# Designing a Minibinder for a DUF1876 Domain-Containing Protein

The target is a DUF1876 domain-containing protein from Arthrobacter.

Target sequence: MPYRSKKLLEQWVSEFIATSDDSPSGIEVLRHDGGAGADTGLVVMRMTDLPSDVYLYPAGPGDPNWEVNFGPRERDLTMSAAKLRNLAKELTQAAALCEFLEAKSAHHTPGSGHMTAP

Starting binder sequence: SEELVEEFKEDMREHFEEWKEELEEMPDGASAEEFKRLLNQFTMVLAVNVKYYLMYLESEPNFEKYKRELLEEMAKYVAELAKLVEEKIASN

The two are predicted to dock like this:
Amino acid sequence: MPYRSKKLLEQWVSEFIATSDDSPSGIEVLRHDGGAGADTGLVVMRMTDLPSDVYLYPAGPGDPNWEVNFGPRERDLTMSAAKLRNLAKELTQAAALCEFLEAKSAHHTPGSGHMTAP
Amino acid sequence: SEELVEEFKEDMREHFEEWKEELEEMPDGASAEEFKRLLNQFTMVLAVNVKYYLMYLESEPNFEKYKRELLEEMAKYVAELAKLVEEKIASN
């Protein structure tokens, strides 16, 4: 069984949304098969004021630490003060989601009790 | 090992087939931005896969050969899906 399945990550994301006062909309889990016994989900957060999605994934197979990736940008970002304030709120939400996923990962034991790559 | 590299290449092929199906299932009124978003998500899925595959292989004597092979395989699938995306955008 994968260490952190797509289905498990969907459950964690649902829990985050249910327990957060001001959670972002547009959080999805994409299928991601990183090999036998590895993670099978990748978290995507849609942003209102960025041209690309934000991606959250473990730093490595079985790693309780997570990374946030902003994807490639093709041009400069230009925005109003109001949009900039909204972006700061969304970045704070992404950080909160990342911290939540790290906390869940730190206490997760997938039957084997091992946190090693396959 | 050569066997593990072939397993990783097969995993990329399976992802490509799934994402090709996602592309075919997109609504007729989908915007160019929505098609580009799909391509970006696929690219990110493969990039994270390659990152993890390389971590499994990093101690192998032939690591640099395997890295090149996996990056080339990823580039092939990304280019192929990009072509299909462009065809879909042009037909809308």

Every structure and every effect on binding described here is computed by a structure prediction model; none has been measured in a laboratory.

## 1. Arg37Lys/Asn49Val

Problem: The starting design is the first parent. In its helix 2, what happens if Arg37 becomes the shorter, still positive Lys, and polar Asn49 becomes greasy Val?

Solution: The double mutation ranks far worse in silico, so the parent stays. Arg37 packs on the target's Arg46 and Asp53 and forms a salt bridge with Asp53; Lys37 keeps only the like charge near Arg46. Asn49 hydrogen-bonds to the target's His32 and to the backbone of Asp33, while Val49 merely packs on Thr40. A likely reason is that Val's side chain cannot hydrogen-bond, but the binding pose also shifts, and the two effects cannot be separated.

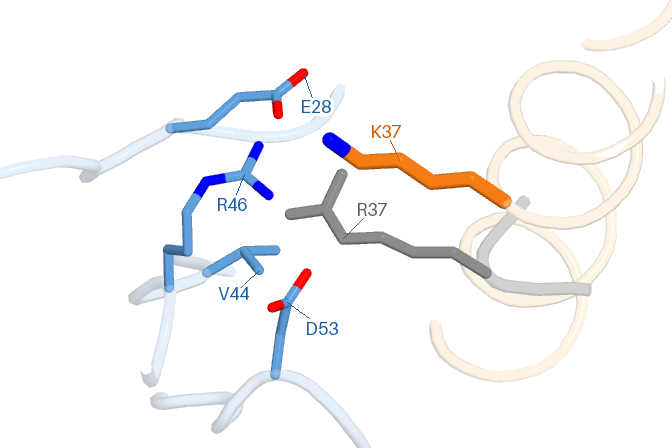
Close-up of Arg37Lys near the target's Glu28, Val44, Arg46 and Asp53, with the old side chain gray, the new one orange and the target's residues blue. Dashes in these pictures mark polar contacts in a single prediction; the discussion ignores those that don't recur across predictions.

## 2. Trp19Tyr/Gln41Tyr

Problem: Can Tyr replace both Trp19 in helix 1 and Gln41 in helix 2?

Solution: The pair is predicted to be neutral, and the parent is kept. Tyr19 only grazes the target's Leu30, where Trp19 packs firmly. Tyr41 gives up Gln41's hydrogen bond to Asp53 but gains one to Glu28, and it packs on Glu28, Leu30, Val44 and Tyr55. Perhaps the broad aromatic contact at 41 offsets the losses.

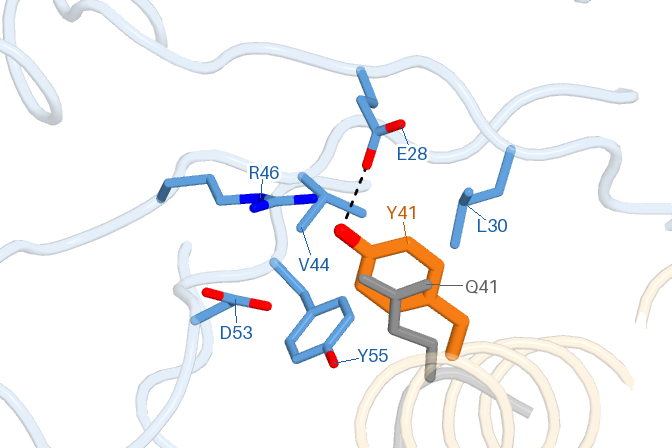
Close-up of Gln41Tyr near the target's Glu28, Leu30, Val44, Arg46, Asp53 and Tyr55.

## 3. Val48Ala/Tyr56Phe

Problem: Both mutations trim helix 2: Val48 shrinks to Ala, and Tyr56 loses its hydroxyl to become Phe. Does the interface tolerate this?

Solution: The design comes out far behind in the prediction, and the parent stands. Val48 packs on the target's His32, Leu42 and Tyr57; Ala48 just brushes His32 and Leu42. Phe56 still packs on Pro61 but no longer on Pro118. Ala is probably too small to fill the space Val occupies, though the share owed to Phe56 is unknown. A new salt bridge from Lys51 to Glu67 does not rescue the design.

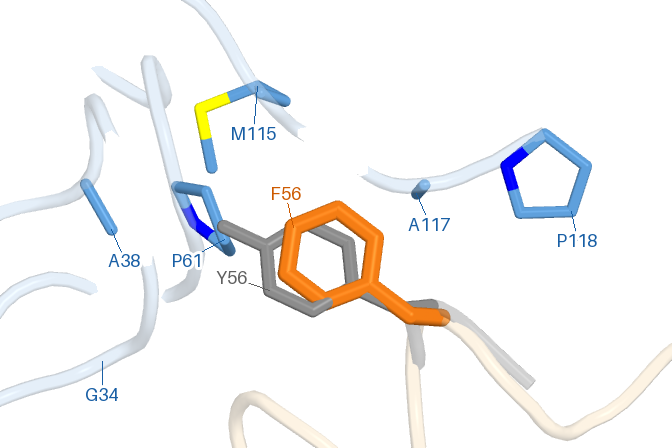
Close-up of Tyr56Phe near the target's Gly34, Ala38, Pro61, Met115, Ala117 and Pro118.

## 4. Val48Ser/Tyr52Gln

Problem: What if two helix 2 contact residues turn polar, with Val48 becoming Ser and Tyr52 becoming Gln?

Solution: This design is far inferior by the score, so the parent is unchanged. Val48 packs on the target's His32, Leu42 and Tyr57. Tyr52 packs on His32, Gly60 and Pro61 and hydrogen-bonds to the backbone of Pro58. The model places neither new side chain reliably, so there are no new contacts to interpret. The result is consistent with small or polar groups replacing nonpolar and aromatic surface poorly.

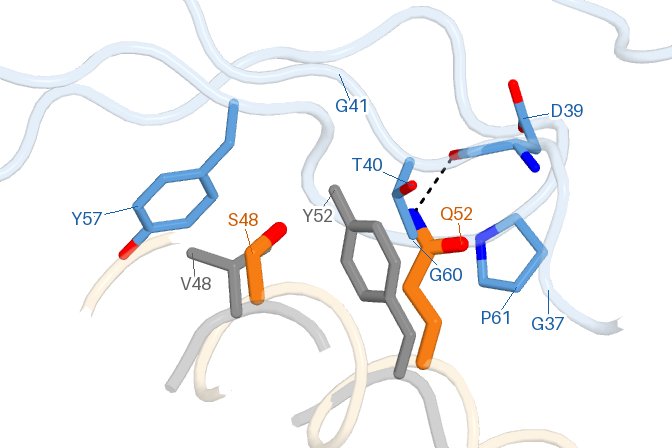
Close-up of Val48Ser and Tyr52Gln near the target's Gly37, Asp39, Thr40, Gly41, Tyr57, Gly60 and Pro61.

## 5. Asp11Tyr/Val48His

Problem: Asp11, in helix 1, sits near the target's Asp33, a like charge. Does Tyr do better there, while Val48 becomes His?

Solution: The combination underperforms in silico, and the parent remains. Tyr11 packs on the target's Asp33 and Gly35, and His48 keeps Val48's packing on His32, Leu42 and Tyr57. The direct contacts therefore do not explain the drop. Losses appear nearby: the binder's His15 lets go of Asp33, and Tyr52 loses its hydrogen bond to the backbone of Pro58. His is bulkier and more polar than Val, which may disturb the fit.

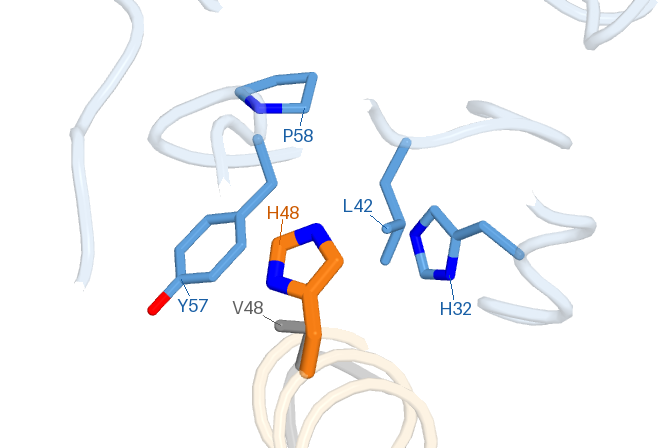
Close-up of Val48His near the target's His32, Leu42, Tyr57 and Pro58.

## 6. Arg37Met/Tyr56Arg

Problem: Here Arg37 loses its charge to become Met, while Tyr56, further along helix 2, gains one as Arg. Is that a fair trade?

Solution: The design ranks worse in the prediction, and the parent is retained. Met37 only grazes the target's Asp53, where Arg37 has a salt bridge. Arg56 skims Gly34, Gly35 and Ala36 instead of packing on Pro61 and Pro118. The uncharged Met cannot form the salt bridge, a plausible part of the cost.

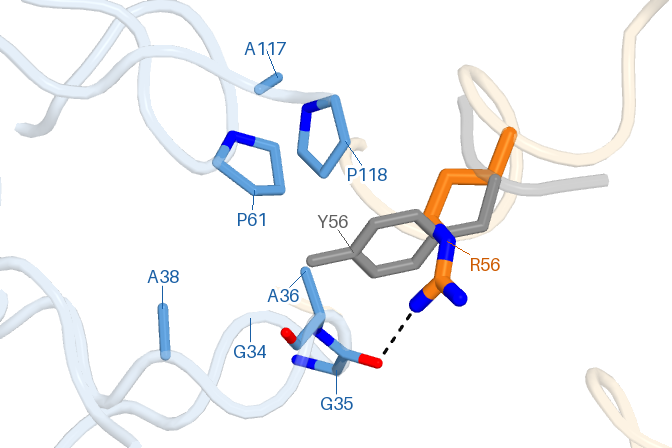
Close-up of Tyr56Arg near the target's Gly34, Gly35, Ala36, Ala38, Pro61, Ala117 and Pro118.

## 7. Lys36Phe/Arg37Gly

Problem: Lys36 makes no steady contact with the target. Can it become Phe while its neighbor Arg37 is stripped to Gly?

Solution: The pair is predicted to be strongly deleterious, leaving the parent in place. Neither new residue is positioned with confidence. What is clear is that Gly has no side chain with which to replace Arg37's salt bridge to the target's Asp53 or its packing on Arg46 and Asp53. Phe36 may contribute too.

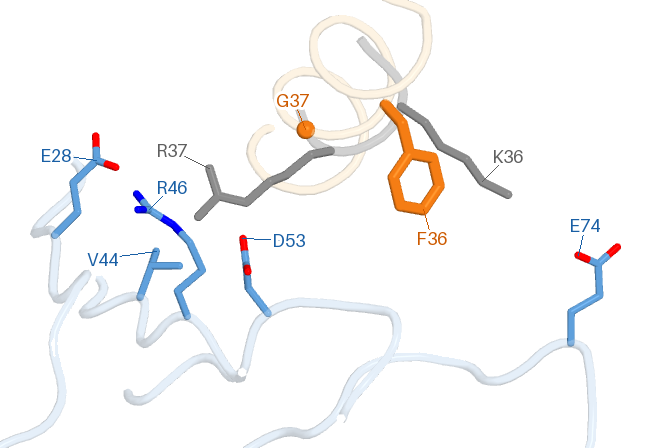
Close-up of Arg37Gly and Lys36Phe near the target's Glu28, Val44, Arg46, Asp53 and Glu74.

## 8. Asp11Gln/Arg37Lys

Problem: Does a neutral Gln at 11 help, and can Lys stand in for Arg37 this time?

Solution: The design underperforms by a wide margin in silico, so the parent holds. Gln11 removes the like charge near the target's Asp33 but only skims Asp33, Gly35 and Ala36. Lys37 keeps the salt bridge with Asp53 yet loses Arg37's packing on Arg46 and Asp53. The shorter Lys may cover too little surface, even with its charge satisfied.

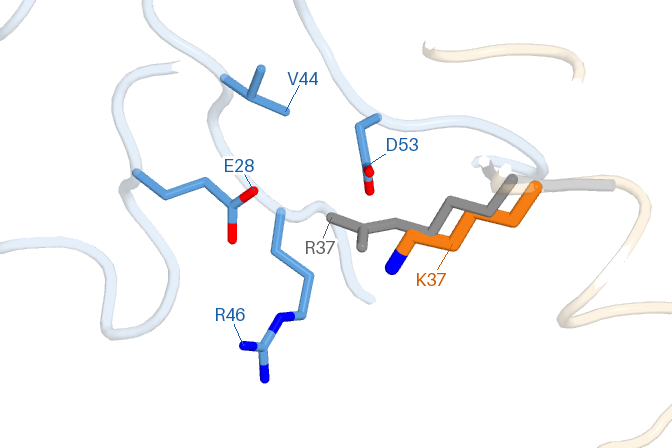
Close-up of Arg37Lys near the target's Glu28, Val44, Arg46 and Asp53.

## 9. Gln41Lys/Asn49Ser

Problem: In helix 2, what if Gln41 gains a positive charge as Lys, and Asn49 becomes the smaller but still polar Ser?

Solution: The design comes out ahead in the prediction and becomes the new parent, carrying Lys41 and Ser49. Lys41 trades Gln41's hydrogen bond to the target's Asp53 for a salt bridge with Glu28, and still packs on Leu30. Ser49 preserves all of Asn49's hydrogen bonds, to His32 and to the backbone of Asp33. The opposite charges of Lys41 and Glu28 are a reasonable source of the gain, though the mutations are not tested apart.

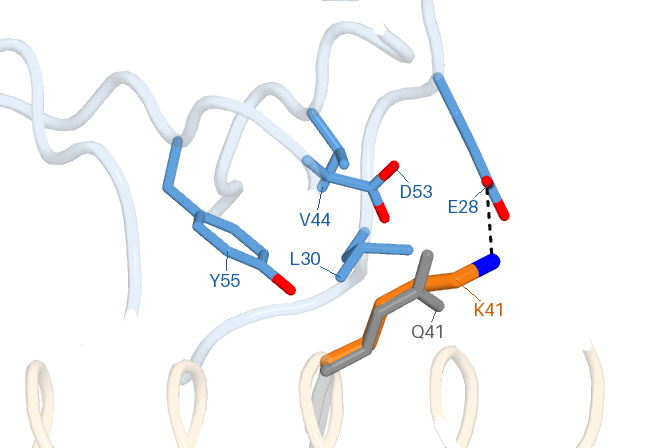
Close-up of Gln41Lys near the target's Glu28, Leu30, Val44, Asp53 and Tyr55.

## 10. Tyr52Asp/Met55Phe

Problem: Late in helix 2, Tyr52 becomes a small, negative Asp and Met55 a rigid, aromatic Phe. Does the new parent accept them?

Solution: The double mutation is inferior by the score, and the parent carries on. Tyr52 packs on the target's His32, Gly34, Pro58, Gly60 and Pro61; Asp52 keeps just a hydrogen bond to His32. Phe55 packs on Pro61 but loses Gly60. Asp is likely too small and polar to replace Tyr's broad aromatic contact.

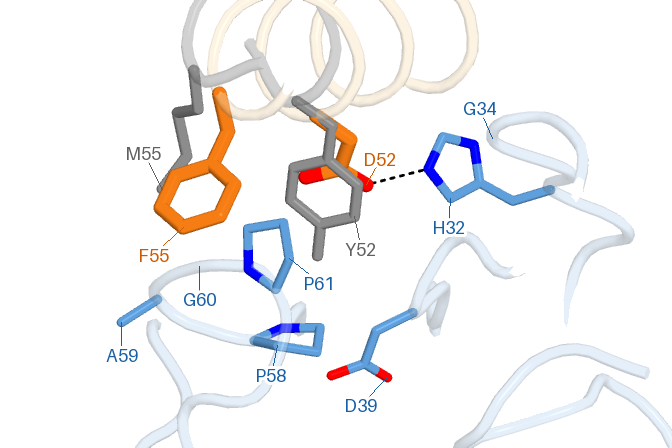
Close-up of Tyr52Asp and Met55Phe near the target's His32, Gly34, Asp39, Pro58, Ala59, Gly60 and Pro61.

## 11. Glu34Arg/Arg37Tyr

Problem: At the start of helix 2, can Glu34 switch to positive Arg while Arg37 becomes aromatic Tyr?

Solution: This design ranks far worse in silico, so the parent is untouched. Glu34 has a salt bridge with the target's Arg46, whereas Arg34 finds no steady contact. Tyr37 packs on and hydrogen-bonds to Asp53, but being neutral, it cannot restore Arg37's salt bridge. That is a likely cost, not an isolated one.

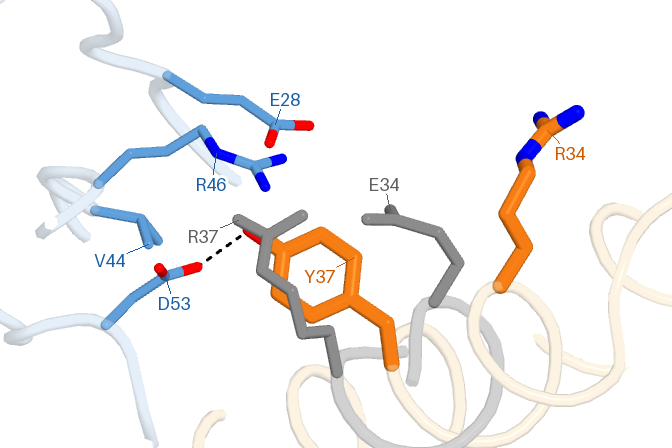
Close-up of Arg37Tyr and Glu34Arg near the target's Glu28, Val44, Arg46 and Asp53.

## 12. Asp11Gln/Met55Phe

Problem: Gln11 and Phe55 have each appeared with other partners. How do they fare together?

Solution: They are predicted to be deleterious as a pair, and the parent survives. Gln11 packs on the target's Asp33 and hydrogen-bonds to the backbone of Gly35, so its own contacts look sound. Phe55 again keeps Pro61 but not Gly60. Rigid Phe may follow this surface less well than flexible Met, although helix 1 also loses contacts, including Trp19's packing on Leu30.

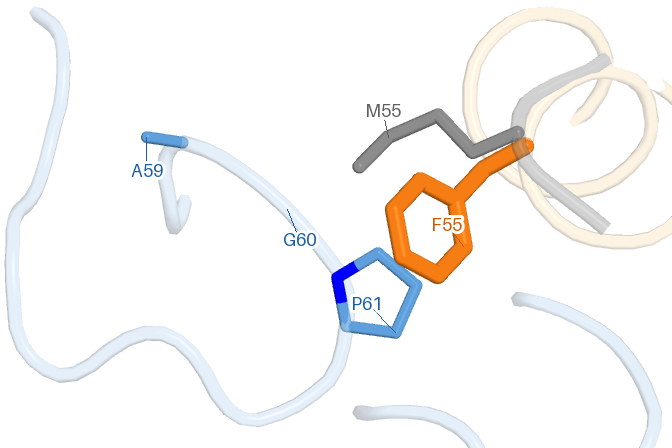
Close-up of Met55Phe near the target's Ala59, Gly60 and Pro61.

## 13. Val45Tyr/Tyr56Leu

Problem: Helix 2 now gains an aromatic ring at 45 and loses one at 56. Is the exchange even?

Solution: The design falls far behind in the prediction, and the parent stays. Tyr45 packs on the target's His32 and Leu42 but gives up Val45's contact with Leu30. Leu56 packs on Ala36 and Pro61, but its nonpolar side chain cannot make Tyr56's hydrogen bonds to the backbone of Gly34 and Gly35. That loss may matter, as may Tyr45's extra bulk.

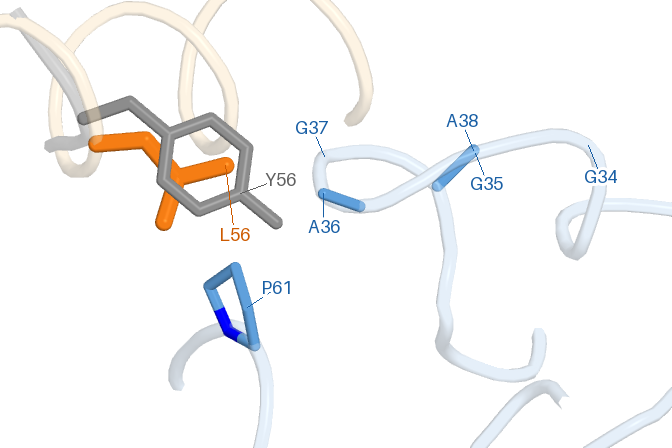
Close-up of Tyr56Leu near the target's Gly34, Gly35, Ala36, Gly37, Ala38 and Pro61.

## 14. Arg37Gln/Tyr56Asp

Problem: Can neutral Gln replace Arg37 while Tyr56 becomes negative Asp?

Solution: The result is far inferior by the score; the parent is kept. Gln37 has no steady contact, so the salt bridge with the target's Asp53 is gone. Asp56 only touches Gly34 lightly, losing Tyr56's hydrogen bonds and its packing on Gly35 and Pro61. Losing a charge at 37 and an aromatic ring at 56 could each contribute.

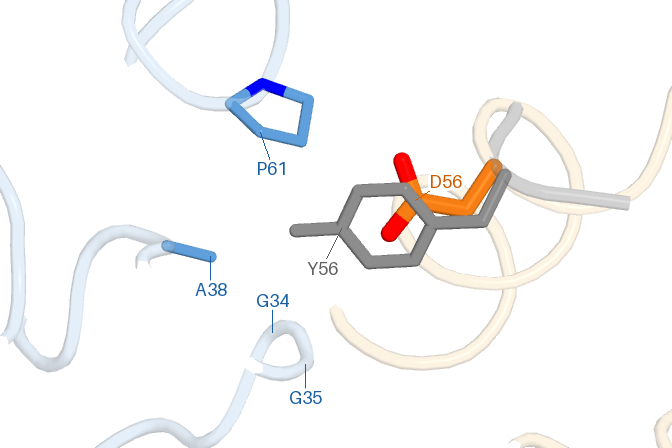
Close-up of Tyr56Asp near the target's Gly34, Gly35, Ala38 and Pro61.

## 15. Glu7Ile/Met55Glu

Problem: Glu7, in helix 1, lies at the edge of the interface. Can it become Ile while Met55 takes on a negative charge as Glu?

Solution: The design ranks worse in silico, and the parent continues. Ile7 loses Glu7's slight touch on the target's Gly35 and Ala36. Glu55 packs on Pro61 but not Gly60, and Tyr56 loses its hold on Gly35. A charged group is probably a poor match for this mostly nonpolar patch.

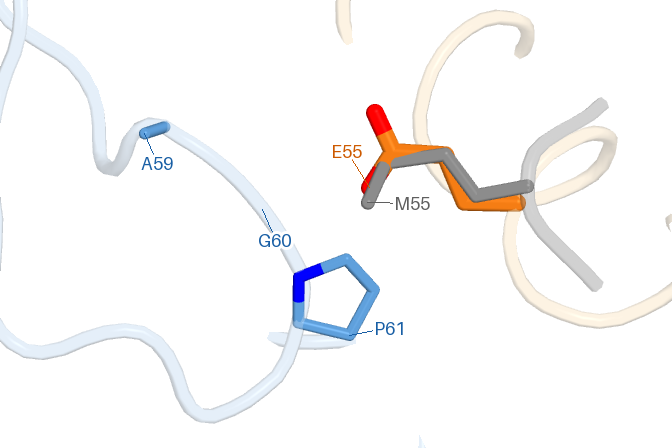
Close-up of Met55Glu near the target's Ala59, Gly60 and Pro61.

## 16. Asp11Gly/Glu34Trp

Problem: What if Asp11 loses its side chain entirely, and Glu34 gives up its salt bridge to become Trp?

Solution: The design outperforms its parent in silico and replaces it, adding Gly11 and Trp34 to Lys41 and Ser49. Gly11 barely meets the target's Asp33, while the binder's Tyr53 now packs on and hydrogen-bonds to Asp33. Trp34 makes no steady contact. Removing a like charge beside Asp33 may help, but Tyr11 and Gln11 did so too in designs that lost, so charge alone is not a proven explanation.

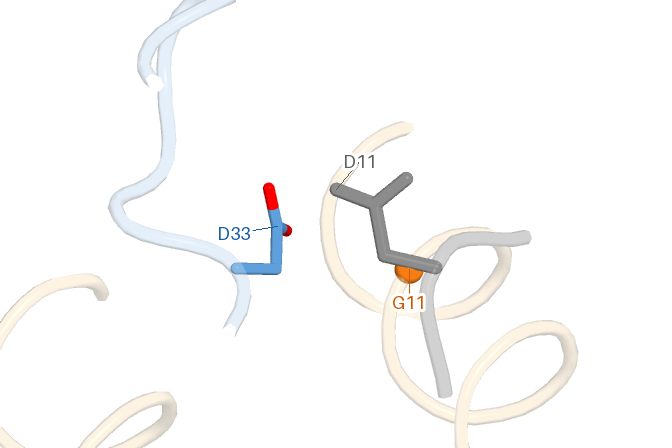
Close-up of Asp11Gly near the target's Asp33.

## 17. Trp34Glu/Ala47Arg

Problem: Does Trp34 matter? This design returns it to Glu and also turns Ala47, in helix 2, into Arg.

Solution: The change is predicted to be neutral, so the parent remains. Glu34 does not regain its salt bridge with the target's Arg46, and Arg47 merely grazes Pro72. Ser49 recovers a backbone hydrogen bond to His32, while Trp19 loses its packing on Leu30. With so little direct contact at either site, a small effect is unsurprising, though opposing effects could cancel.

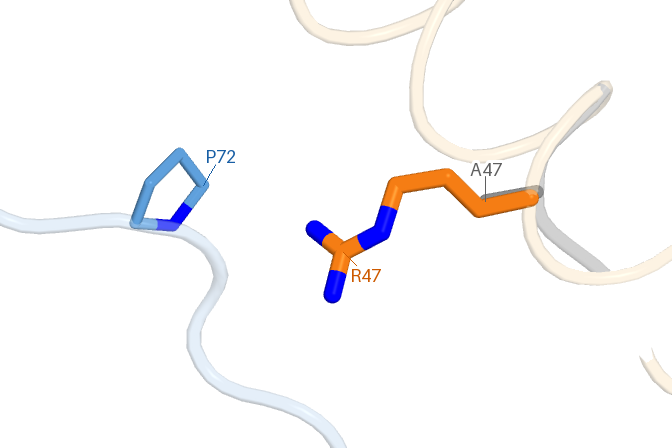
Close-up of Ala47Arg near the target's Pro72.

The overall best is therefore the design with Asp11Gly/Glu34Trp/Gln41Lys/Asn49Ser, predicted to be far superior to the start.

Final binder sequence: SEELVEEFKEGMREHFEEWKEELEEMPDGASAEWFKRLLNKFTMVLAVSVKYYLMYLESEPNFEKYKRELLEEMAKYVAELAKLVEEKIASN

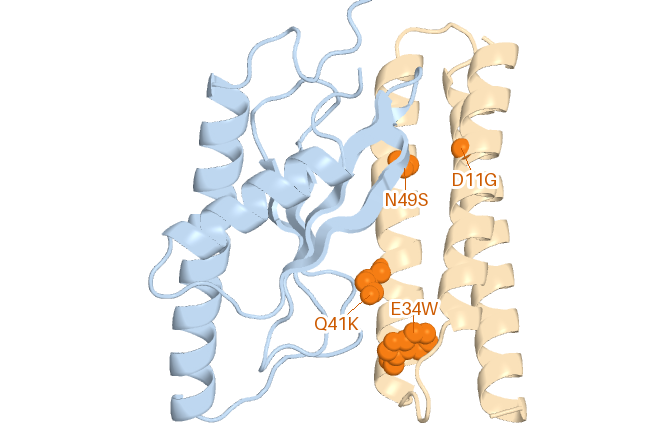
The whole final complex, with the target pale blue, the binder pale orange and the side chains that differ from the start shown as orange spheres.

## What this target wants from a binder

The predictions favor a helix 2 that carries most of the interface. At 37 they favor Arg, which pairs with the target's Asp53 and packs on Arg46: Lys, Met, Gly, Tyr and Gln all lose, though always alongside another mutation. At 41, Lys suits Glu28 and Leu30, and Tyr appears tolerable. At 49, a small polar residue such as Ser or Asn fits His32 and the backbone of Asp33; Val does not appear to.

Val is favored at 48, against His32, Leu42 and Tyr57, and probably at 45. Tyr is favored at 52 and 56, where an aromatic ring with a hydroxyl can both pack and hydrogen-bond around Gly34, Gly35 and Pro58 to Pro61. Met is favored at 55, over Phe or Glu.

Helix 1 supports this with His15 on Arg31 to Asp33, Glu18 on Arg31 and Trp19 on Leu30. Gly at 11 belongs to the best design, but its own contribution is unproven, as is that of Trp34.

The predictions advise against removing the charge at 37, shrinking or adding polarity at 48, and replacing the aromatic residues at 52 and 56. Because every design here changes two residues at once, these remain preferences to test, one mutation at a time.